Target, very short patch repair endonuclease from Rhodobacterales (possibly one domain of it): MADIVTPEVRSRMMAAIGRRDTKPEIAVRKALHAAGFRFRVDVRKLPGAPDLALSKWRTAIFVHGCFWHRHGGCPKASVPATRPDFWAGKFASNVARDQRVQAALIEAGWKVVVIWECSISTSNMEASLLSLMNFIREGEPSTMIEIPQAATSNTVQAT
Starting binder, a minibinder of 89 residues: SRMFYRAFFELELLGRRNPGRAEEFERLFRELNAIENEYERDEDEARKFAELAEENGAEELFRRYRRRLYRRFRRRIRRVMRRARELAQ

Predicted complex (target, then binder):
């Protein structure tokens, strides 16, 4: 069994993030930098303008706000009480665009990671970042993961 | 797009605080959404120029074009939000 991240690297990652109120995309940058990864940020040349891209590993990372990108089963993905038709349409459009850009990247041979903001701004942060790094190093080409794993998978797939 | 998130949240708050102006705020929501759709379309088109610019060594031209696009849409957002604040007075 291969050891993907050493305890020393893990410790450097957590120290580099620092402040509790650090924005999720900044926390991901700091962790990857501390672990020795090279990457570009705000990569507007790629579909969906991923928050980070690692060319060596052909990996694109989206740090998604749970409300706007509709994280299934998440308290942060609340539904506004007012203007229900507007919000339903807007959320559907956001989700459709997300799916389209993720599919385009996968078709182009990229690995895709969706990191939900809730996974970074809670006590789960270390585990989430370790999962990210495992996927960067060990993930198969043209695949994607969500961090944390999607809660509604039973309705959309068969084993 | 993240550029629009604060504006949508603020517009929602202002509309909730001014129920007597609900239809006017509804129109501003639709306008802001239309502006975001235009931005996303223009971003997709700009991505095509990015590929061409890279092939021809014109990356600075691409950056300048993108900066202008961003600023244009920022101004349009600000105009909508100015109108929203006027309604909320």
């Amino acid at each position: 069994m291969a050891d993907i991240v050493t305890p020393e690297v893990r410790s450097r990652m957590m120290a580099a993030i620092g402040r509790r109120d650090t924005k999720p995309e900044i926390a991901v940058r700091k962790a990857l930098h501390a672990a020795g990864f090279r990457f570009r940020v705000d990569v507007r040349k790629l579909p969906g303008a991923p928050d980070l891209a690692l060319s060596k590993w052909r990996t694109a990372i989206f740090v998604h706000g749970c409300f706007w990108h509709r994280h299934g089963g998440c308290p942060k993905a609340s539904v506004p009480a007012t203007r229900p038709d507007f919000w339903a349409g807007k959320f559907a459009s956001n989700v459709a665009r997300d799916q389209r850009v993720q599919a385009a990247l996968i078709e182009a041979g990229w690995k895709v990671v969706v990191i939900w903001e809730c996974s970074i701004s809670t006590s789960n942060m270390e585990a989430s970042l370790l999962s990210l790094m495992n996927f960067i190093r060990e993930g198969e080409p043209s695949t994607m993961i969500e961090i944390p794993q999607a809660a509604t998978s039973n309705t959309v797939q068969a084993t | 797009s993240r550029m629009f998130y604060r504006a949508f949240f603020e517009l929602e708050l202002l509309g909730r605080r001014n129920p007597g102006r609900a239809e006017e705020f509804e129109r501003l929501f639709r306008e802001l959404n239309a502006i975001e759709n235009e931005y996303e379309r223009d971003e997709d088109e700009a991505r095509k120029f990015a590929e061409l610019a890279e092939e021809n060594g014109a990356e600075e031209l691409f950056r300048r074009y993108r900066r202008r696009l961003y600023r244009r849409f920022r101004r349009r957002i600000r105009r909508v939000m100015r109108r929203a604040r006027e309604l909320a007075q």

Every structure and every effect on binding described here is computed, not measured, so whether any of these designs really binds is unknown.

Q: The running best is, for now, the starting binder. What happens to predicted affinity with F29Y/D44P/F62Y?

A: Predicted affinity is lower, and the starting binder stays the running best. On the binder's helix 2, F29 packs against the target's R83 and F86; Y29 keeps both and adds W87. Y62, on helix 3, gains hydrogen bonds to the backbone of D42 and R44. D44, however, has a salt bridge with R97, and P44 has no steady contact. Losing that negative charge may outweigh the gains, though the whole pose also shifts and three mutations are mixed.

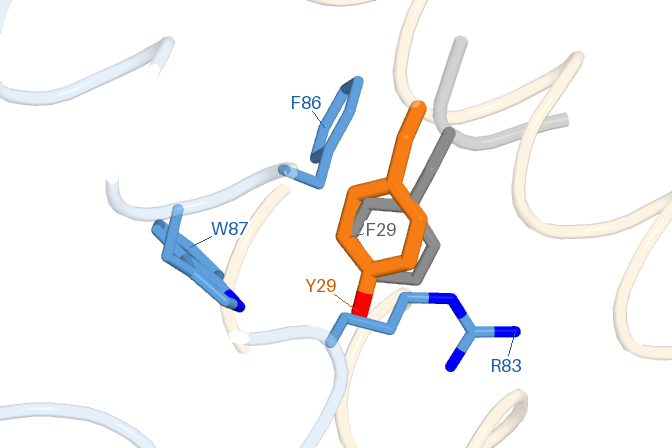
Close-up of F29Y with target residues R83, F86 and W87; the old side chain is gray, the new one orange and the target blue. Throughout, dashed lines are the polar contacts of just the one model drawn; a bond that most other predictions lack is treated as absent in the text.

Q: What does Y5E/R47F, made on the starting binder, do?

A: The predicted effect is close to neutral, so neither mutation is kept. On helix 1, Y5 packs on the target's W68 and hydrogen-bonds to H69; E5 keeps only the W68 contact. On helix 2, R47 lies over K45, L46 and P47 and hydrogen-bonds to the backbone of R44 and L46. F47 gives up those hydrogen bonds but still covers the same three residues, perhaps because its ring is large enough to do so.

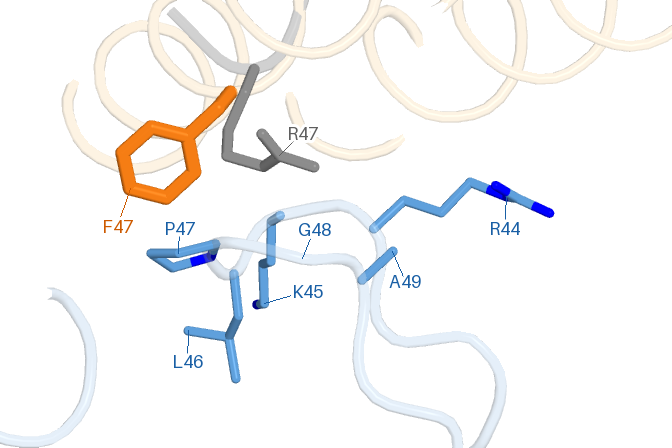
Close-up of R47F with target residues R44, K45, L46, P47, G48 and A49.

Q: How does Y5F/F9I compare with the starting binder?

A: It is predicted to weaken binding, and the running best is unchanged. Both positions are on helix 1. F5 still packs on W68 but, without the hydroxyl, loses the hydrogen bond to H69. F9 touches F67 and W68, while I9 reaches only F67. The E5 design also lost the H69 bond at little predicted cost, so that loss alone is a weak explanation, and the two mutations cannot be separated.

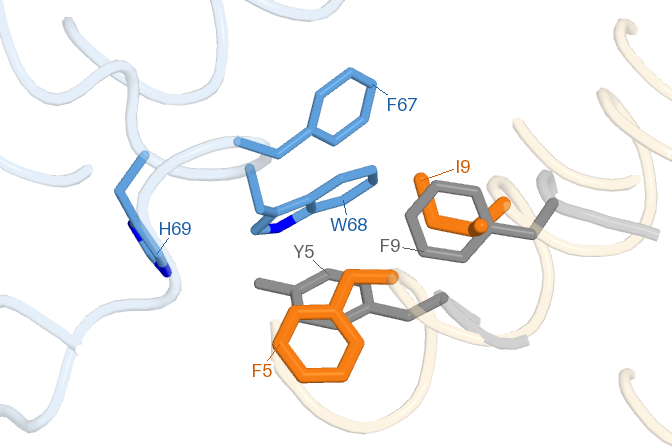
Close-up of Y5F and F9I with target residues F67, W68 and H69.

Q: And if Y5F is paired instead with D44A?

A: Predicted affinity is much lower, and the starting binder remains the running best. The model places neither new side chain with confidence, so there are no reliable new contacts to read. What is at stake is clear from the old ones: Y5 against W68 and H69, and D44 in its salt bridge with R97. Alanine has no charge to offer R97, which may contribute, as it may have for P44.

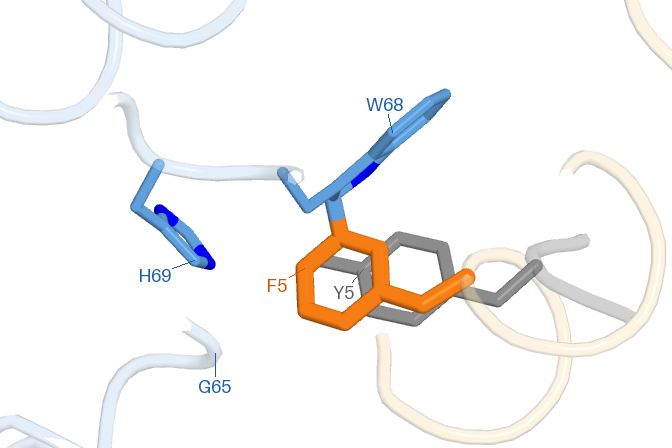
Close-up of Y5F with target residues G65, W68 and H69.

Q: What is the predicted effect of E12V/E40Q on the starting binder?

A: Strongly negative; the mutations are dropped. E12, on helix 1, hydrogen-bonds to the target's T82 and forms a salt bridge with R83. E40, on helix 2, only grazes R97. Neither V12 nor Q40 is placed reliably, so the contacts cannot say which mutation does the damage, or how.

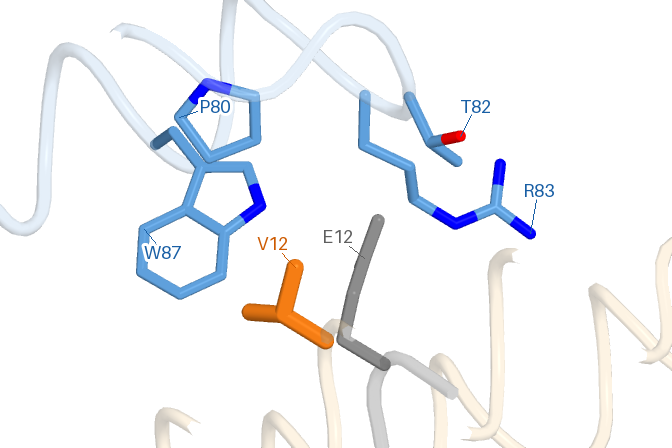
Close-up of E12V with target residues P80, T82, R83 and W87.

Q: Does N33Q/R66K change predicted binding to the target?

A: Yes, for the worse, and the starting binder is still the running best. On helix 2, N33 packs on F86 and hydrogen-bonds to K90; Q33 keeps the bond but loses the packing. On helix 3, K66 still lies on R44 and adds a salt bridge with D42. Lysine is as positive as arginine, so it does nothing to relieve the repulsion expected beside R44. R47 also loses its hydrogen bonds to the target's backbone.

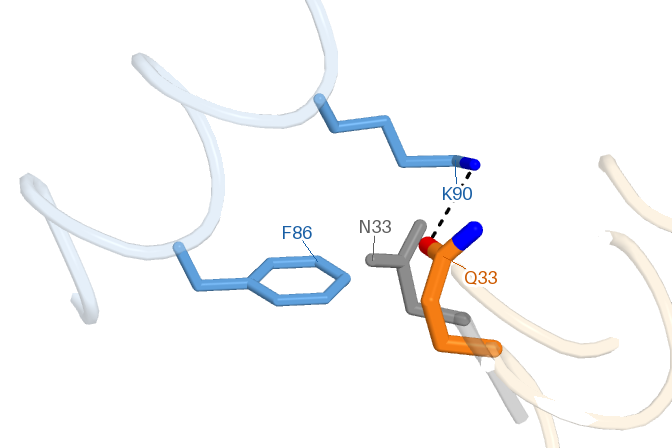
Close-up of N33Q with target residues F86 and K90.

Q: What does R47W/R66Y do to the starting binder?

A: It is predicted to strengthen binding, and both mutations are carried forward in a new running best. W47 gives up the hydrogen bonds of R47 but still packs on K45, L46 and P47. Y66 still packs on R44. Each mutation removes a positive charge that sat close to a target arginine, R97 or R44, which may help. Elsewhere, E43 now pairs with R97 and D44 with R100. The two mutations were not tested apart.

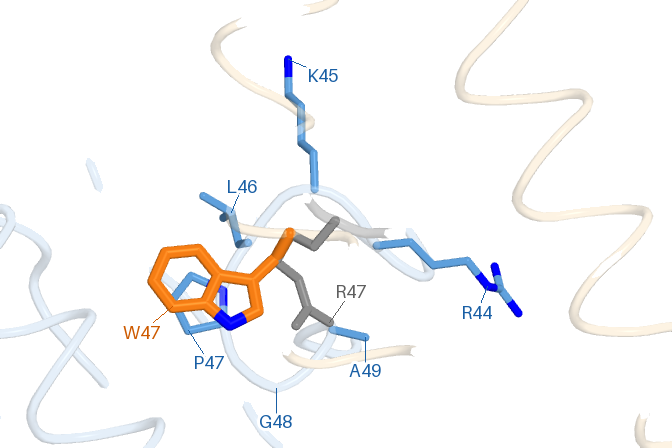
Close-up of R47W with target residues R44, K45, L46, P47, G48 and A49.

Q: The running best now carries W47 and Y66. What does adding R2K/Y5Q/E12H do?

A: Predicted affinity is higher again, and all three mutations, on helix 1, are kept. K2 holds the salt bridge with D51, as its positive charge allows, but loses R2's hydrogen bond to the backbone of V63. Q5 packs on W68 without bonding to H69. H12 leaves T82 and R83 for P80 and W87, so the acid at 12 is not essential. F9 loses its contacts with F67 and W68, which evidently does not prevent a gain. None of the three can be credited alone.

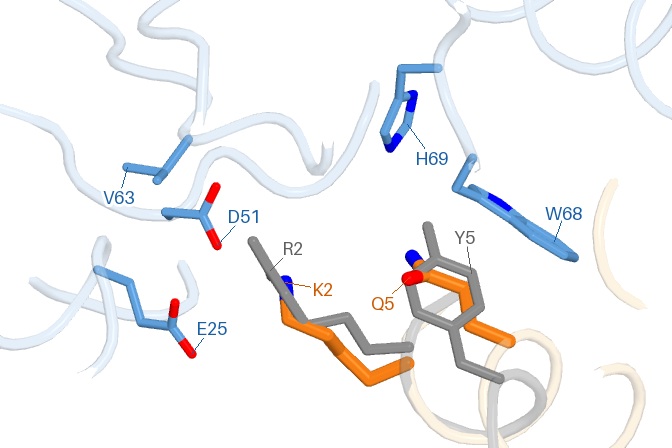
Close-up of R2K and Y5Q with target residues E25, D51, V63, W68 and H69.

Q: How does F4Y/F29R/E54V fare on this newer background?

A: It is predicted to weaken binding severely, so the running best stands. F4 hardly meets W68, but F29 packs on R83, F86 and W87, and E54 forms a salt bridge with K45. None of the replacements is placed confidently. R29 would bring a positive charge towards R83, and V54 has no charge for K45; either could hurt, but the design cannot tell them apart.

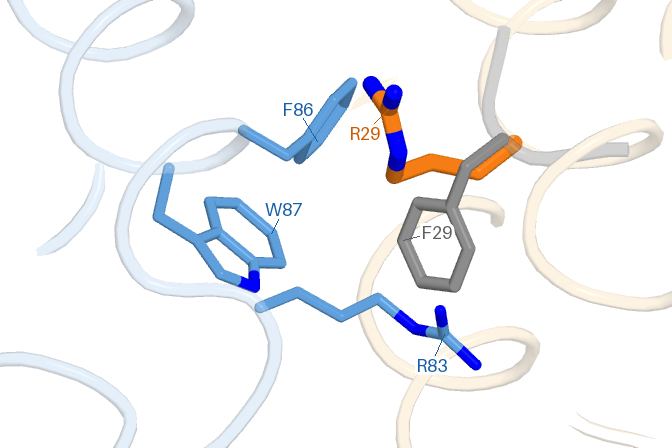
Close-up of F29R, with the variant laid onto the earlier design's pose, and target residues R83, F86 and W87.

Q: What about F62Y/Y70L, two mutations on helix 3?

A: Predicted affinity is about the same, and neither is kept. F62 packs on R44 and K45; Y62 packs on K45 and hydrogen-bonds to the backbone of R44. L70 still rests on R44, as Y70 does. One kind of contact is roughly traded for another, which may be why little changes.

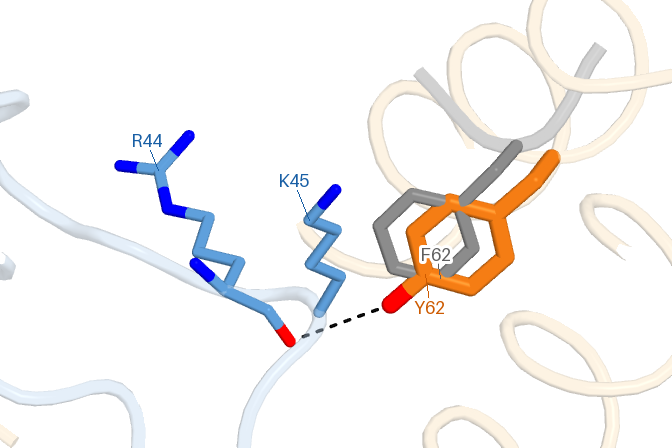
Close-up of F62Y with target residues R44 and K45.

Q: What does A22E/W47L do to the running best?

A: The predicted effect is negative, and the mutations are set aside. E22, on helix 2, gains a salt bridge with R83, where A22 had only slight contact. W47 packs on L46, P47, G48 and V101 and hydrogen-bonds to the backbone of L46; L47 reaches only K45 and L46. The smaller side chain probably covers too little of this surface, although A22E was changed at the same time.

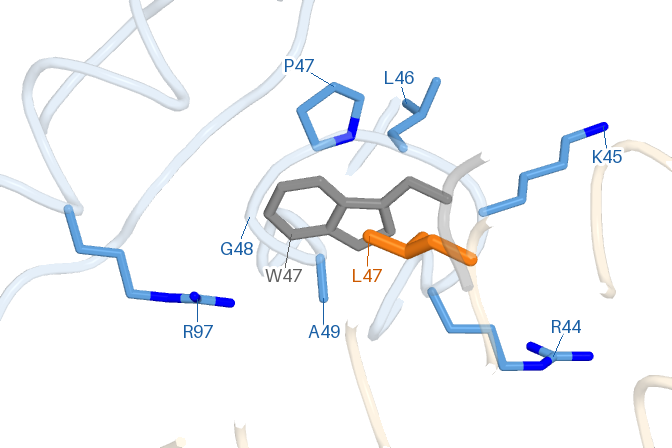
Close-up of W47L with target residues R44, K45, L46, P47, G48, A49 and R97.

Q: And E26N/Y70F?

A: This design is predicted to strengthen binding and becomes the running best, with both mutations carried forward. On helix 2, E26 has a salt bridge with R83, and N26 replaces it with a hydrogen bond. On helix 3, Y70 packs on R44, while F70 has no steady contact. On paper contacts are lost, so they do not explain the gain.

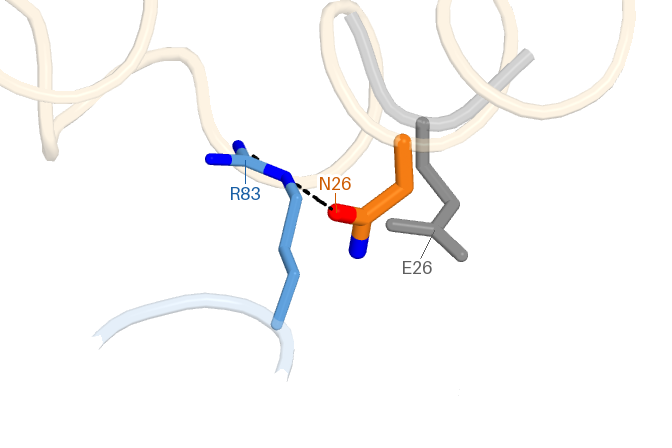
Close-up of E26N with target residue R83.

Q: With N26 and F70 in place, what does F8M/E36D do?

A: Predicted affinity drops sharply, and the running best is unchanged. On helix 1, F8 packs on W68, F86 and K90; M8 keeps the first two but not K90. On helix 2, D36 retains the salt bridge with K90. Methionine lacks the aromatic ring of phenylalanine, which may matter here. The pose also shifts, and the salt bridges from D44 to R97 and from E54 to K45 disappear.

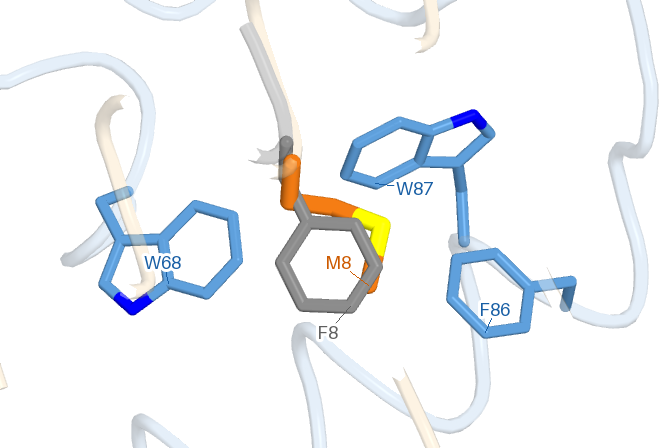
Close-up of F8M, with the old binder laid onto the new pose, and target residues W68, F86 and W87.

Q: What is the predicted effect of G15P/N26S/E40D?

A: Strongly negative, so all three are dropped. G15, on helix 1, has only slight contact with R83, and P15 has none that lasts. N26 hydrogen-bonds to R83; S26, a smaller side chain, may be too short to do the same. D40 keeps its packing on R97 and even gains a salt bridge there, so the contacts at that position do not account for the loss.

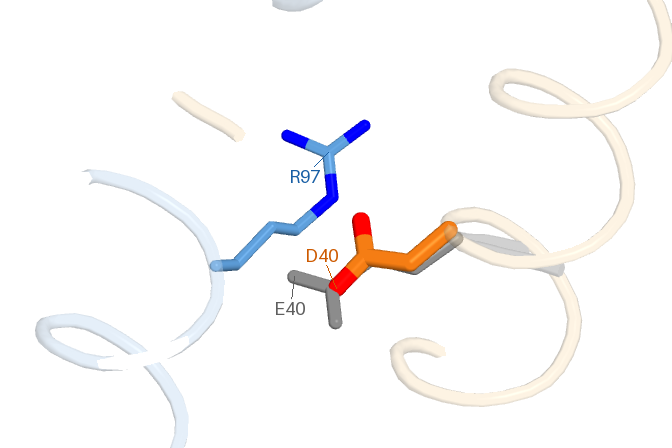
Close-up of E40D with target residue R97.

Q: Does E59D/R67E, on helix 3, alter the running best?

A: Hardly: predicted affinity is about the same, and the mutations are not adopted. E59 has no steady contact, whereas D59 forms a salt bridge with K45. At the same time E54 loses its own salt bridge with K45, so one acid seems to stand in for the other. Position 67 makes no steady contact before or after.

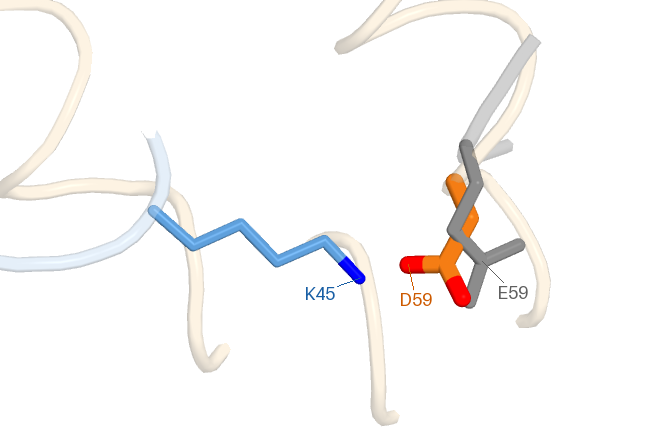
Close-up of E59D with target residue K45.

Q: Which design is the overall best, and how does it differ from the starting binder?

A: It is the running best that carries R2K/Y5Q/E12H/E26N/R47W/R66Y/Y70F. Its predicted affinity is far higher than that of the starting binder, and its interface is modelled with confidence.

Final binder: SKMFQRAFFELHLLGRRNPGRAEEFNRLFRELNAIENEYERDEDEAWKFAELAEENGAEELFRRYYRRLFRRFRRRIRRVMRRARELAQ

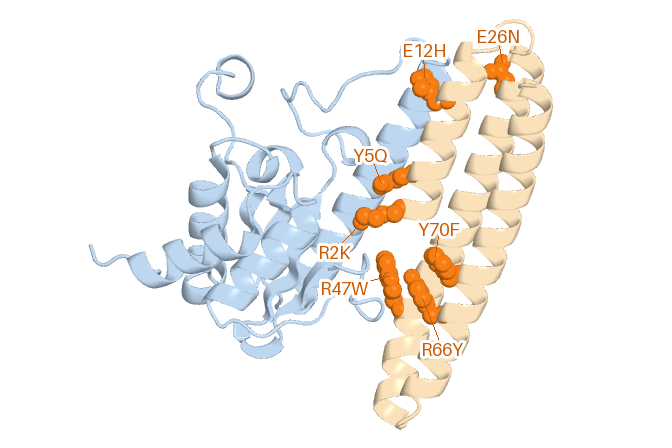
The whole final complex, with the target in pale blue, the binder in pale orange and the side chains that differ from the start as orange spheres.

Q: What does this target want from a binder?

A: The predictions favor three things. The first is aromatic side chains on the target's exposed surfaces. F8 sits on W68, F86 and K90, F29 on R83, F86 and W87, and W47 on L46 and P47. Designs that change F8 or F29, or shrink W47 to leucine, all do worse, though always alongside other mutations.

The second is negative charge facing the target's basic residues: E36 for K90, E43 and D44 for R97, and E54 for K45. Both designs that replace D44 are predicted to be weaker. At the other end of the interface the charges reverse, and K2 answers E25 and D51.

The third is moderation at the edges. Position 5 accepts polar side chains beside W68, while both designs with F5 do worse. Position 66, next to R44, appears better served by tyrosine than by another positive charge. N26 suits R83, and positions 62 and 70 tolerate some change.

What to avoid is losing the acid at 44, placing a positive charge at 29, or trusting a new salt bridge by itself: E22 and D40 each gain one in designs that are predicted to be weaker. Because every design combines mutations, these remain leanings, not proofs.